The target is the Saccharomyces cerevisiae TPR repeat-containing protein associated with Hsp90.

Target sequence: SQFEKQKEQGNSLFKQGLYREAVHCYDQLITAQPQNPVGYSNKAMALIKLGEYTQAIQMCQQGLRYTSTAEHVAIRSKLQYRLELAQGAVGSVQIPVVEVDELPEGYDRS

Starting antibody Fv, with heavy (H:) and light (L:) chains each numbered sequentially: VH: QVQLVQSGAEVKKPGASVKVSCKGSGYNIRIHWMHWVRQAPGQRLEWIGEILALVDSTKYNQKFKGRVTLTVDISASTAYMELSSLRSEDTAVYYCARPDYRTNSLIWGQGTLVTVSS VL: DVVMTQSPLSLPVTPGEPASISCRSSQSLLDSDGNNFLNWYLQKPGQSPQLLIYGASNRASGVPDRFSGSGSGTDFTLKISRVEAEDVGVYYCMQVYQISLTFGQGTKVEIK

Computed backbone of the complex, before any changes:
């Protein structure tokens, strides 16, 4: 199907390390099927590779909403893993601030 | 390490309600599904439902729909299962269980015995 | 709902002998990536279920190598190569393919 071809194209770009290009392909999946969690899951992984963790978290949350059908048990595991990975990365950036001479008040709170 | 600690055993009369708690530690309860499962004496394990606080999603076994309510108190890191209009056949050990996403298995609470007797 | 059917339901064994438990599902538990969403649990008296096998054939951490799982799709088998006294209890297969989790009837393994 067209959806499967677009998914394979995005996955090929992802394997080549062309993560921004993969995001564009995965956006097409989301546009074509906005209630299918696959596009959200794949886009989240590409965004994680790009270091865009806040956007990745948002994609995982949107994808999780659409995982109530029978074929989405495996995709729940992928979305949950990617959500935890992105959330951990945001926390890590807040701790080692070695390249900044000063921090905003409250920046260092856990 | 993930731990799920449930409230103690309860004895109830037919027609009453019971609310079983499940306190989770070692993980963020907001972002993980929580399942509830029961086992009546001599019977197989039976799925009751699941809840995810992150997106306010619940799903119930149709057998229990209308009598069961699942909730999560994120600030207390505690999930709850409330079963109303109790019958003697609701006597069972009730478990909370969280998925282990790497194995698609369950991490189980210790169980809560609910006895319904007149 | 996916119906899970175990056989036998009662399995008296002599320590040191092999045991085999069958589990069938009413629909395939194999996903498009080739993973089987079938787990085996042992429930000892008074305890919550303990994971033995996940993904049809992978032993959980700490599970002795006398336990093995096999099968795919709708037919699965748990084998114990040499039953020990501590292996007594009720064995369950569980499907995690669908959100509505379902379990087999259980196989009670006991010393005869």
């Amino acid at each position: 199907s067209q959806f499967e071809k677009q998914k394979e194209q995005g996955n090929s770009l992802f394997k080549q390390g062309l993560y921004r290009e993969a995001v564009h392909c995965y956006d097409q999946l989301i546009t074509a099927q906005p209630q299918n969690p696959v596009g959200y899951s794949n886009k989240a992984m590409a965004l994680i590779k790009l270091g865009e963790y806040t956007q990745a978290i948002q994609m995982c949350q949107q994808g999780l909403r659409y995982t109530s059908t029978a074929e989405h048990v495996a995709i729940r595991s992928k979305l949950q893993y990617r959500l935890e990975l992105a959330q951990g990365a945001v926390g890590s950036v807040q701790i080692p601030v070695v390249e900044v001479d000063e921090l905003p008040e409250g920046y260092d709170r856990s | 390490q993930v731990q799920l600690v449930q409230s103690g055993a309860e004895v109830k009369k037919p027609g009453a309600s019971v609310k079983v708690s499940c306190k989770g530690s070692g993980y963020n309860i907001r972002i993980h599904w929580m399942h509830w499962v029961r086992q009546a004496p001599g019977q197989r394990l039976e799925w009751i439902g699941e809840i995810l606080a992150l997106v306010d999603s619940t799903k119930y076994n149709q057998k229990f729909k209308g009598r069961v309510t699942l909730t999560v108190d994120i600030s207390a890191s505690t999930a709850y299962m409330e079963l109303s209009s109790l019958r003697s056949e609701d006597t069972a050990v009730y478990y909370c269980a969280r998925p282990d996403y790497r194995t698609n298995s369950l991490i189980w609470g210790q169980g809560t015995l609910v006895t319904v007797s007149s | 709902d996916v119906v899970m059917t175990q056989s036998p339901l009662s399995l008296p064994v002599t320590p040191g002998e092999p045991a085999s438990i069958s589990c069938r599902s009413s629909q395939s538990l194999l996903d498009s990536d080739g993973n089987n969403f079938l787990n085996w649990y042992l429930q000892k008296p008074g305890q919550s279920p303990q994971l033995l096998i996940y993904g049809a054939s992978n032993r959980a951490s700490g599970v002795p190598d006398r336990f093995s799982g096999s099968g795919s799709g709708t037919d699965f088998t748990l084998k114990i190569s040499r039953v020990e006294a501590e292996d007594v209890g009720v064995y369950y297969c569980m499907q995690v393919y669908q959100i509505s989790l379902t379990f087999g009837q259980g196989t009670k393994v006991e010393i005869k």

All structures and binding outcomes here are computed predictions, and none comes from an experiment.

## Step 1: Two aromatics and a serine

Together, H:W33F, L:F37L and L:S100P are predicted to leave binding about the same, so the starting design remains the template for further substitutions. H:Phe33 keeps tryptophan's contact with target Arg76 and adds Gln80 (target residues carry no prefix). L:Leu37 only grazes Ala74, where phenylalanine rests firmly, and neither residue at L:100 engages the target steadily.

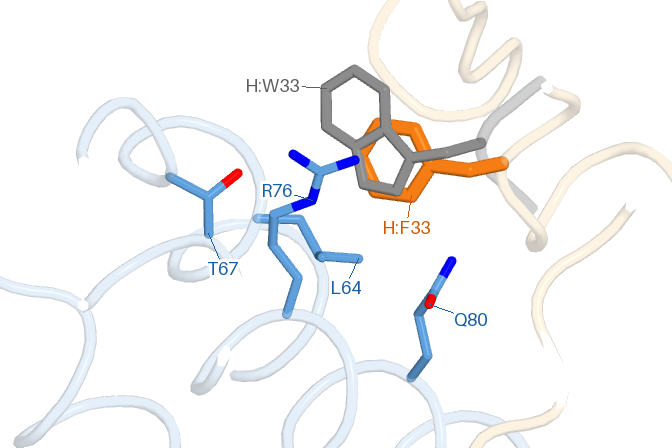
H:W33F near Arg76 and Gln80, with the old side chain gray, the new one orange and target residues blue. Here and below, any dashes link polar atoms that lie close in one sampled model; some don't hold up in repeat predictions, and the text doesn't count them.

## Step 2: Conservative changes in three loops

H:W33Y, H:V55I and L:Y97F are predicted to boost binding, and this variant becomes the template. H:Tyr33 lies against both Arg76 and Gln80. H:Ile55 gives up valine's backbone hydrogen bond to Arg65 but still touches that residue and reaches Leu64. L:Phe97, like the tyrosine, stays peripheral. Broader packing may explain the gain, though no single substitution can be credited.

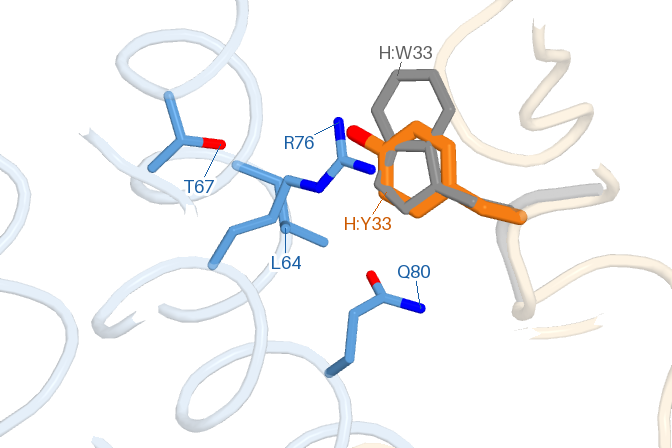
H:W33Y beside Arg76 and Gln80, with the old binder overlaid on the new pose.

## Step 3: An isomer and two reversions

Combining H:I31L, H:Y33W and H:I55V is expected to hurt, so the template stands. H:Leu31 retains Leu83 and the backbone hydrogen bond to Gln80 but loses Glu84 and Gln87. H:Trp33 trades Gln80 for Ser68, and H:Val55 falls short of Leu64. Thinner coverage of the target's helices is a plausible cause.

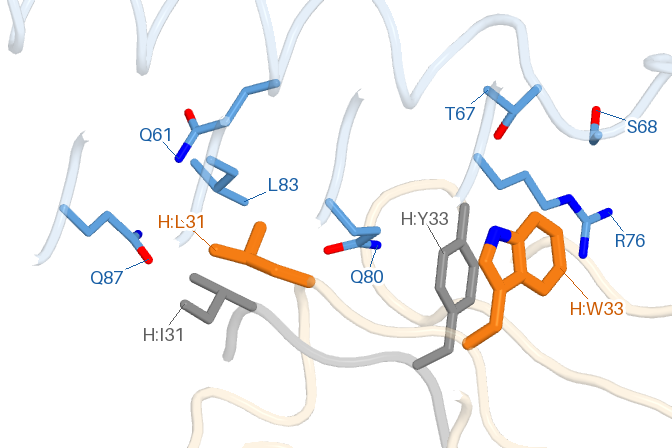
H:I31L and H:Y33W with Ser68, Arg76, Gln80, Leu83 and Gln87.

## Step 4: Both CDR3 loops

H:T103I with L:Q98S is predicted to be harmless but no improvement, and neither is kept. Position H:103 makes no lasting contact either way. The short L:Ser98 loses glutamine's packing against Ala70 and merely brushes Glu71 and Val73, suggesting that the Ala70 contact is dispensable.

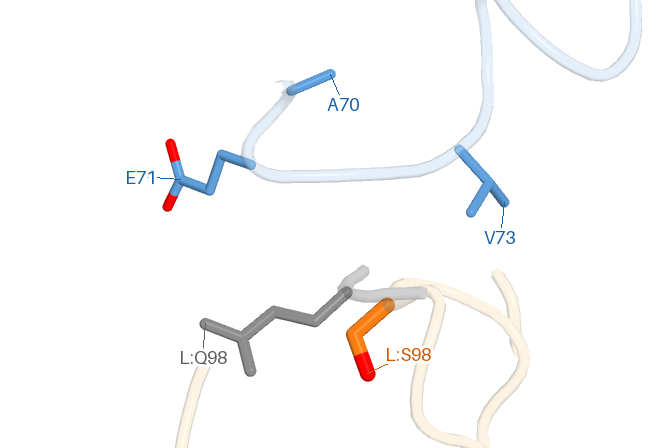
L:Q98S near Ala70, Glu71 and Val73.

## Step 5: An acid and an indole

Predicted binding diminishes with H:H35D and H:L54W, and both are dropped. H:Trp54 adds Ile57 and Leu64 to leucine's partners, Gln61 and Leu83. However, H:Asp35 loses histidine's faint touch on Arg76, H:Ile31 leaves Glu84 and Gln87, and H:Tyr101 loses a hydrogen bond to Gln80. The bulky indole may displace its neighbors, or the new charge may be poorly accommodated.

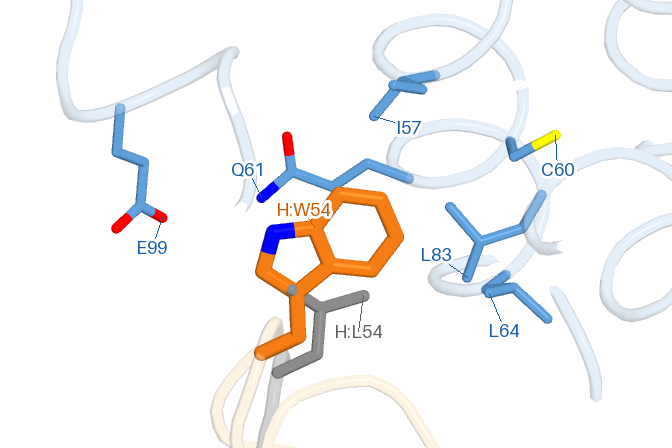
H:L54W among Ile57, Gln61, Leu64 and Leu83.

## Step 6: The CDR-H2 leucines

The pair H:L52I and H:L54Q is predicted to be harmful, leaving the template in place. Position H:52 skims Leu64 before and after, and H:Gln54 meets Gln61 and Leu83 just as leucine does. These contacts explain little, although a polar amide may suit nonpolar Leu83 poorly. Elsewhere, H:Tyr101 exchanges Gln80 for Tyr81 and Glu84.

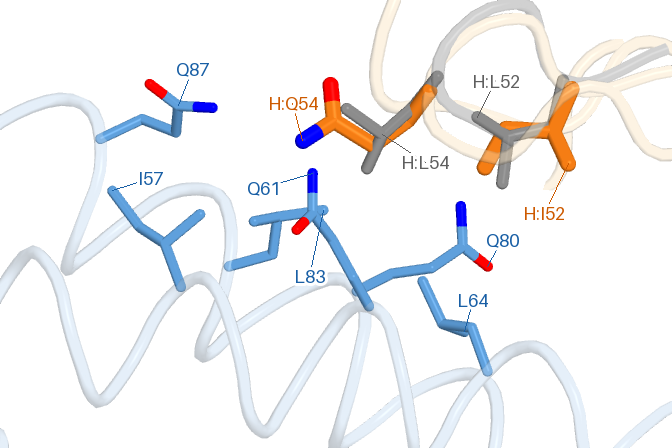
H:L54Q and H:L52I near Gln61, Leu64, Gln80 and Leu83.

## Step 7: Replacing two amides

H:N104I and L:Q98W are expected to make little difference and are not carried forward. H:Ile104 replaces asparagine's hydrogen bond to Ser77 with simple packing, while L:Trp98 leans on Glu71 and His72 instead of Ala70. The gains and losses may roughly cancel.

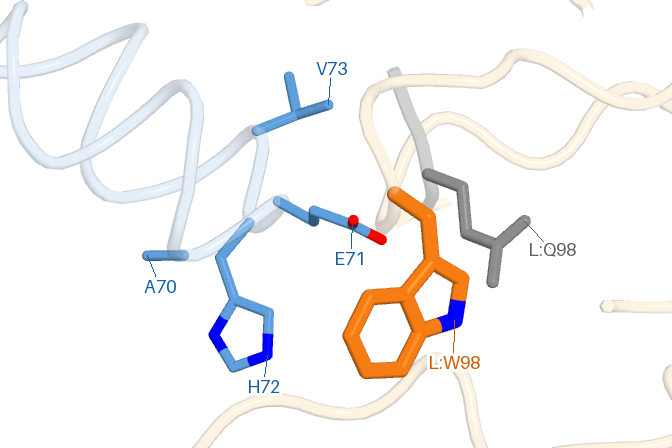
L:Q98W alongside Ala70, Glu71, His72 and Val73.

## Step 8: From leucines to rings

Introducing H:L54F and L:L101Y is expected to help, and both enter the template. H:Phe54 extends beyond Gln61 and Leu83 to Ile57 and Leu64, a largely hydrophobic patch suited to a phenyl ring. L:Tyr101 just reaches Val73, where leucine has no stable contact. Tryptophan touches the same patch in step 5 with the opposite outcome, so either ring size or the accompanying substitutions probably matter.

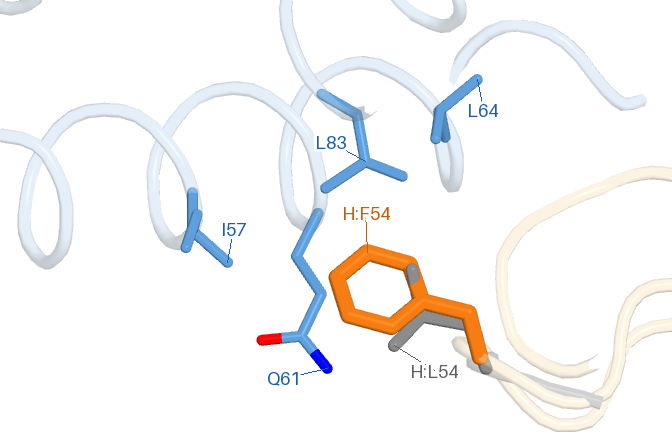
H:L54F against Ile57, Gln61, Leu64 and Leu83.

## Step 9: Revisiting H:54 and L:97

The reversions H:F54L and L:F97Y are predicted to be roughly neutral, and the template keeps both phenylalanines. H:Leu54 holds only Gln61. L:Tyr97 loses the His72 packing and backbone hydrogen bond to Val73 that L:Phe97 now makes. These losses do not account for the neutral result, which cautions against crediting step 8 to H:Phe54 alone.

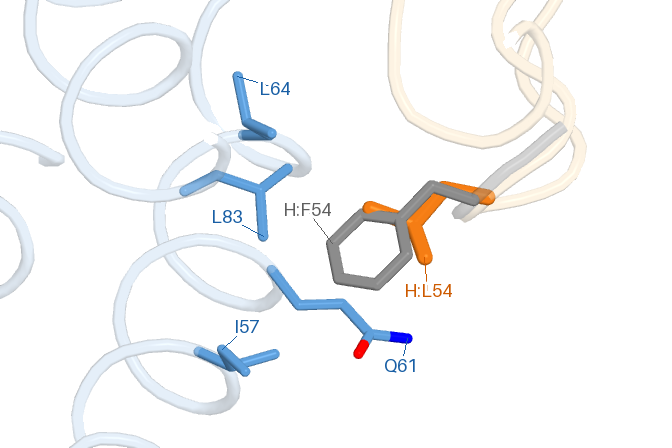
H:F54L with Ile57, Gln61, Leu64 and Leu83.

## Step 10: From rings to leucines

When paired with L:F37L, H:F54L is predicted to diminish binding, so the variant is set aside. H:Leu54 again lets go of Ile57, Leu64 and Leu83, and L:Leu37 scarcely meets Ala74. Hydrogen bonds from H:Ile31 and H:Tyr101 to Gln80 also disappear. Each substitution is tolerated in other company (steps 1 and 9), so the cost may come from loosening both sites at once.

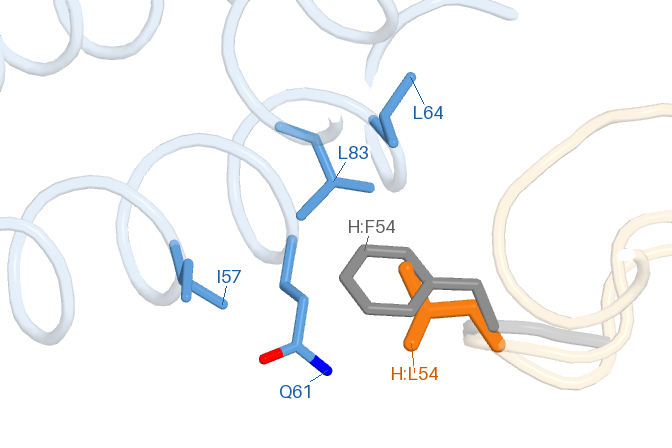
H:F54L facing Ile57, Gln61, Leu64 and Leu83.

## Step 11: One proline in, one out

H:A53P and H:P99F are predicted to be slightly helpful, and the template takes on both. Position H:53 has no persistent target contact as either residue. H:Phe99 lightly touches Val73, Ser77 and Gln80, where proline has no steady partner. Such faint contacts explain little, and altered loop shape may contribute, since proline restricts the backbone.

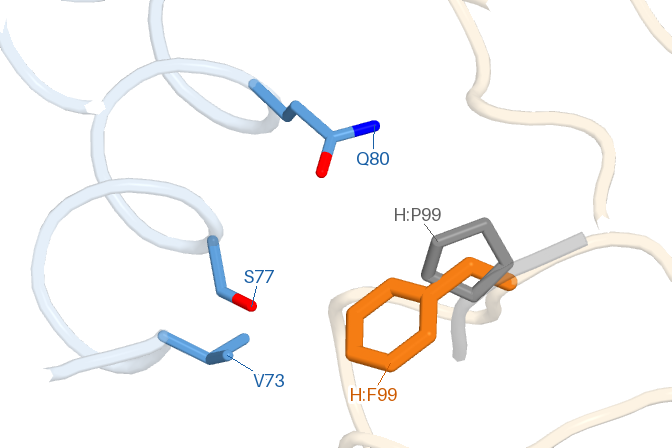
H:P99F near Val73, Ser77 and Gln80.

## Step 12: Three leucines

Making H:F54L, L:F37L and L:Y101L together is expected to hurt, and none is retained. H:Leu54 loses Ile57 and Leu64, and L:Leu37 draws back from Ala74. In the template, L:Tyr101 now rests on Val73 and hydrogen-bonds to Arg76, while leucine does neither. The tyrosine's share is uncertain, because the other two substitutions are already unfavorable in step 10.

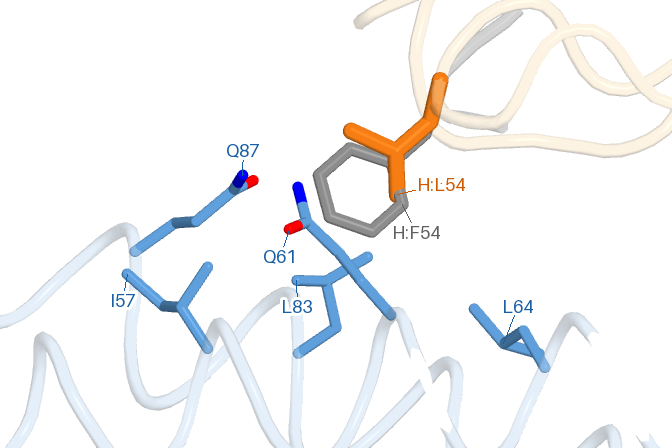
H:F54L amid Ile57, Gln61, Leu64, Leu83 and Gln87.

## Step 13: Three polar positions

No clear change in binding is predicted for H:R30K, H:N104H and L:Q98G, so the template stays. H:His104 preserves the hydrogen bond to Ser77 and adds contact with Val73. H:Lys30 loses arginine's glancing approach to Gln87, and L:98 is marginal with or without a side chain, which may explain the tolerance.

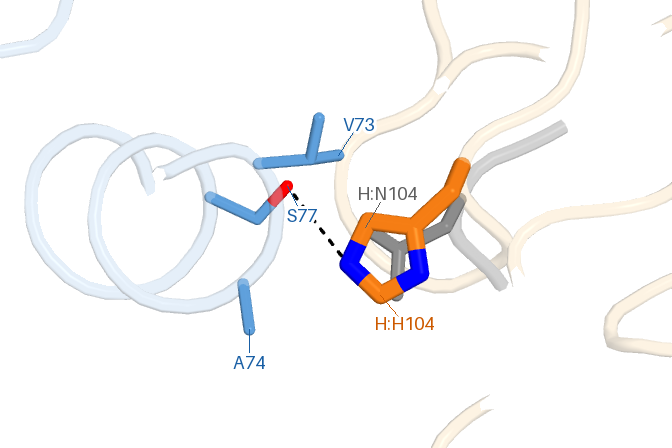
H:N104H beside Val73, Ala74 and Ser77.

## Step 14: One tyrosine in, one out

H:H35Y plus H:Y101F is expected to neither help nor hurt, and the pair is not adopted. H:Tyr35 turns a slight contact with Arg76 into a hydrogen bond. H:Phe101 lacks tyrosine's hydrogen bond to Glu84 yet still covers Ser77, Gln80, Tyr81 and Glu84. The ring may matter more than its hydroxyl, or new interactions, including a salt bridge from H:Arg102 to Glu84, may compensate.

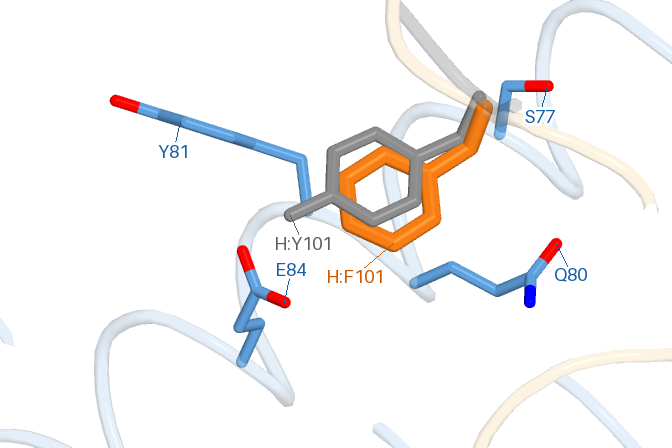
H:Y101F with Ser77, Gln80, Tyr81 and Glu84.

## What the predictions favor

The best design is the step 11 variant, predicted to bind far better than the start, with a confidently modelled interface. It carries H:W33Y, H:A53P, H:L54F, H:V55I, H:P99F, L:Y97F and L:L101Y.

Final sequence: VH: QVQLVQSGAEVKKPGASVKVSCKGSGYNIRIHYMHWVRQAPGQRLEWIGEILPFIDSTKYNQKFKGRVTLTVDISASTAYMELSSLRSEDTAVYYCARFDYRTNSLIWGQGTLVTVSS VL: DVVMTQSPLSLPVTPGEPASISCRSSQSLLDSDGNNFLNWYLQKPGQSPQLLIYGASNRASGVPDRFSGSGSGTDFTLKISRVEAEDVGVYYCMQVFQISYTFGQGTKVEIK

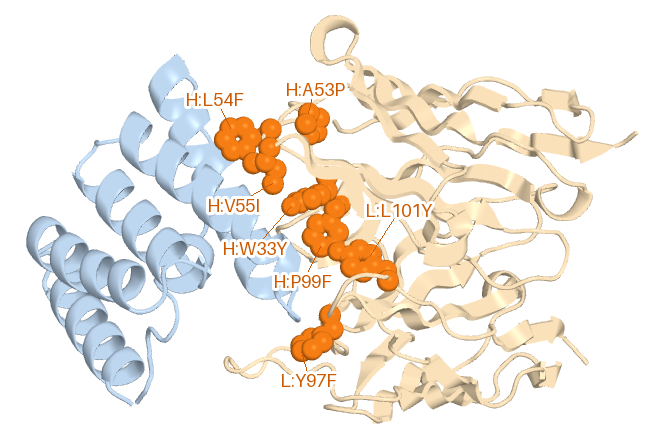
The final complex, with the target pale blue, the binder pale orange and side chains that differ from the start as orange spheres.

The predictions favor broad nonpolar and aromatic packing on the target's helices. H:Phe54 and H:Ile55 cover the patch around Gln61 and Leu64, while H:Ile31 meets Leu83 and Glu84. H:Tyr33 spans Arg76 and Gln80, a ring at H:101 lies along the helix from Ser77 to Glu84, L:Phe37 covers Ala74, and L:Tyr101 links Val73 and Arg76.

Polar partners complete the modelled interface: H:Glu50 and L:Asp33 form salt bridges with Arg76 and Lys78, respectively, and H:His32 hydrogen-bonds to Glu84, though none of these is varied. Positions L:98 and H:104 accept diverse side chains.

Because substitutions come in groups, the warnings apply to combinations. The predictions disfavor shrinking both H:Phe54 and L:Phe37 to leucine, pairing H:Gln54 with H:Ile52 or H:Trp54 with H:Asp35, and combining H:Leu31 with a return to H:Trp33 and H:Val55.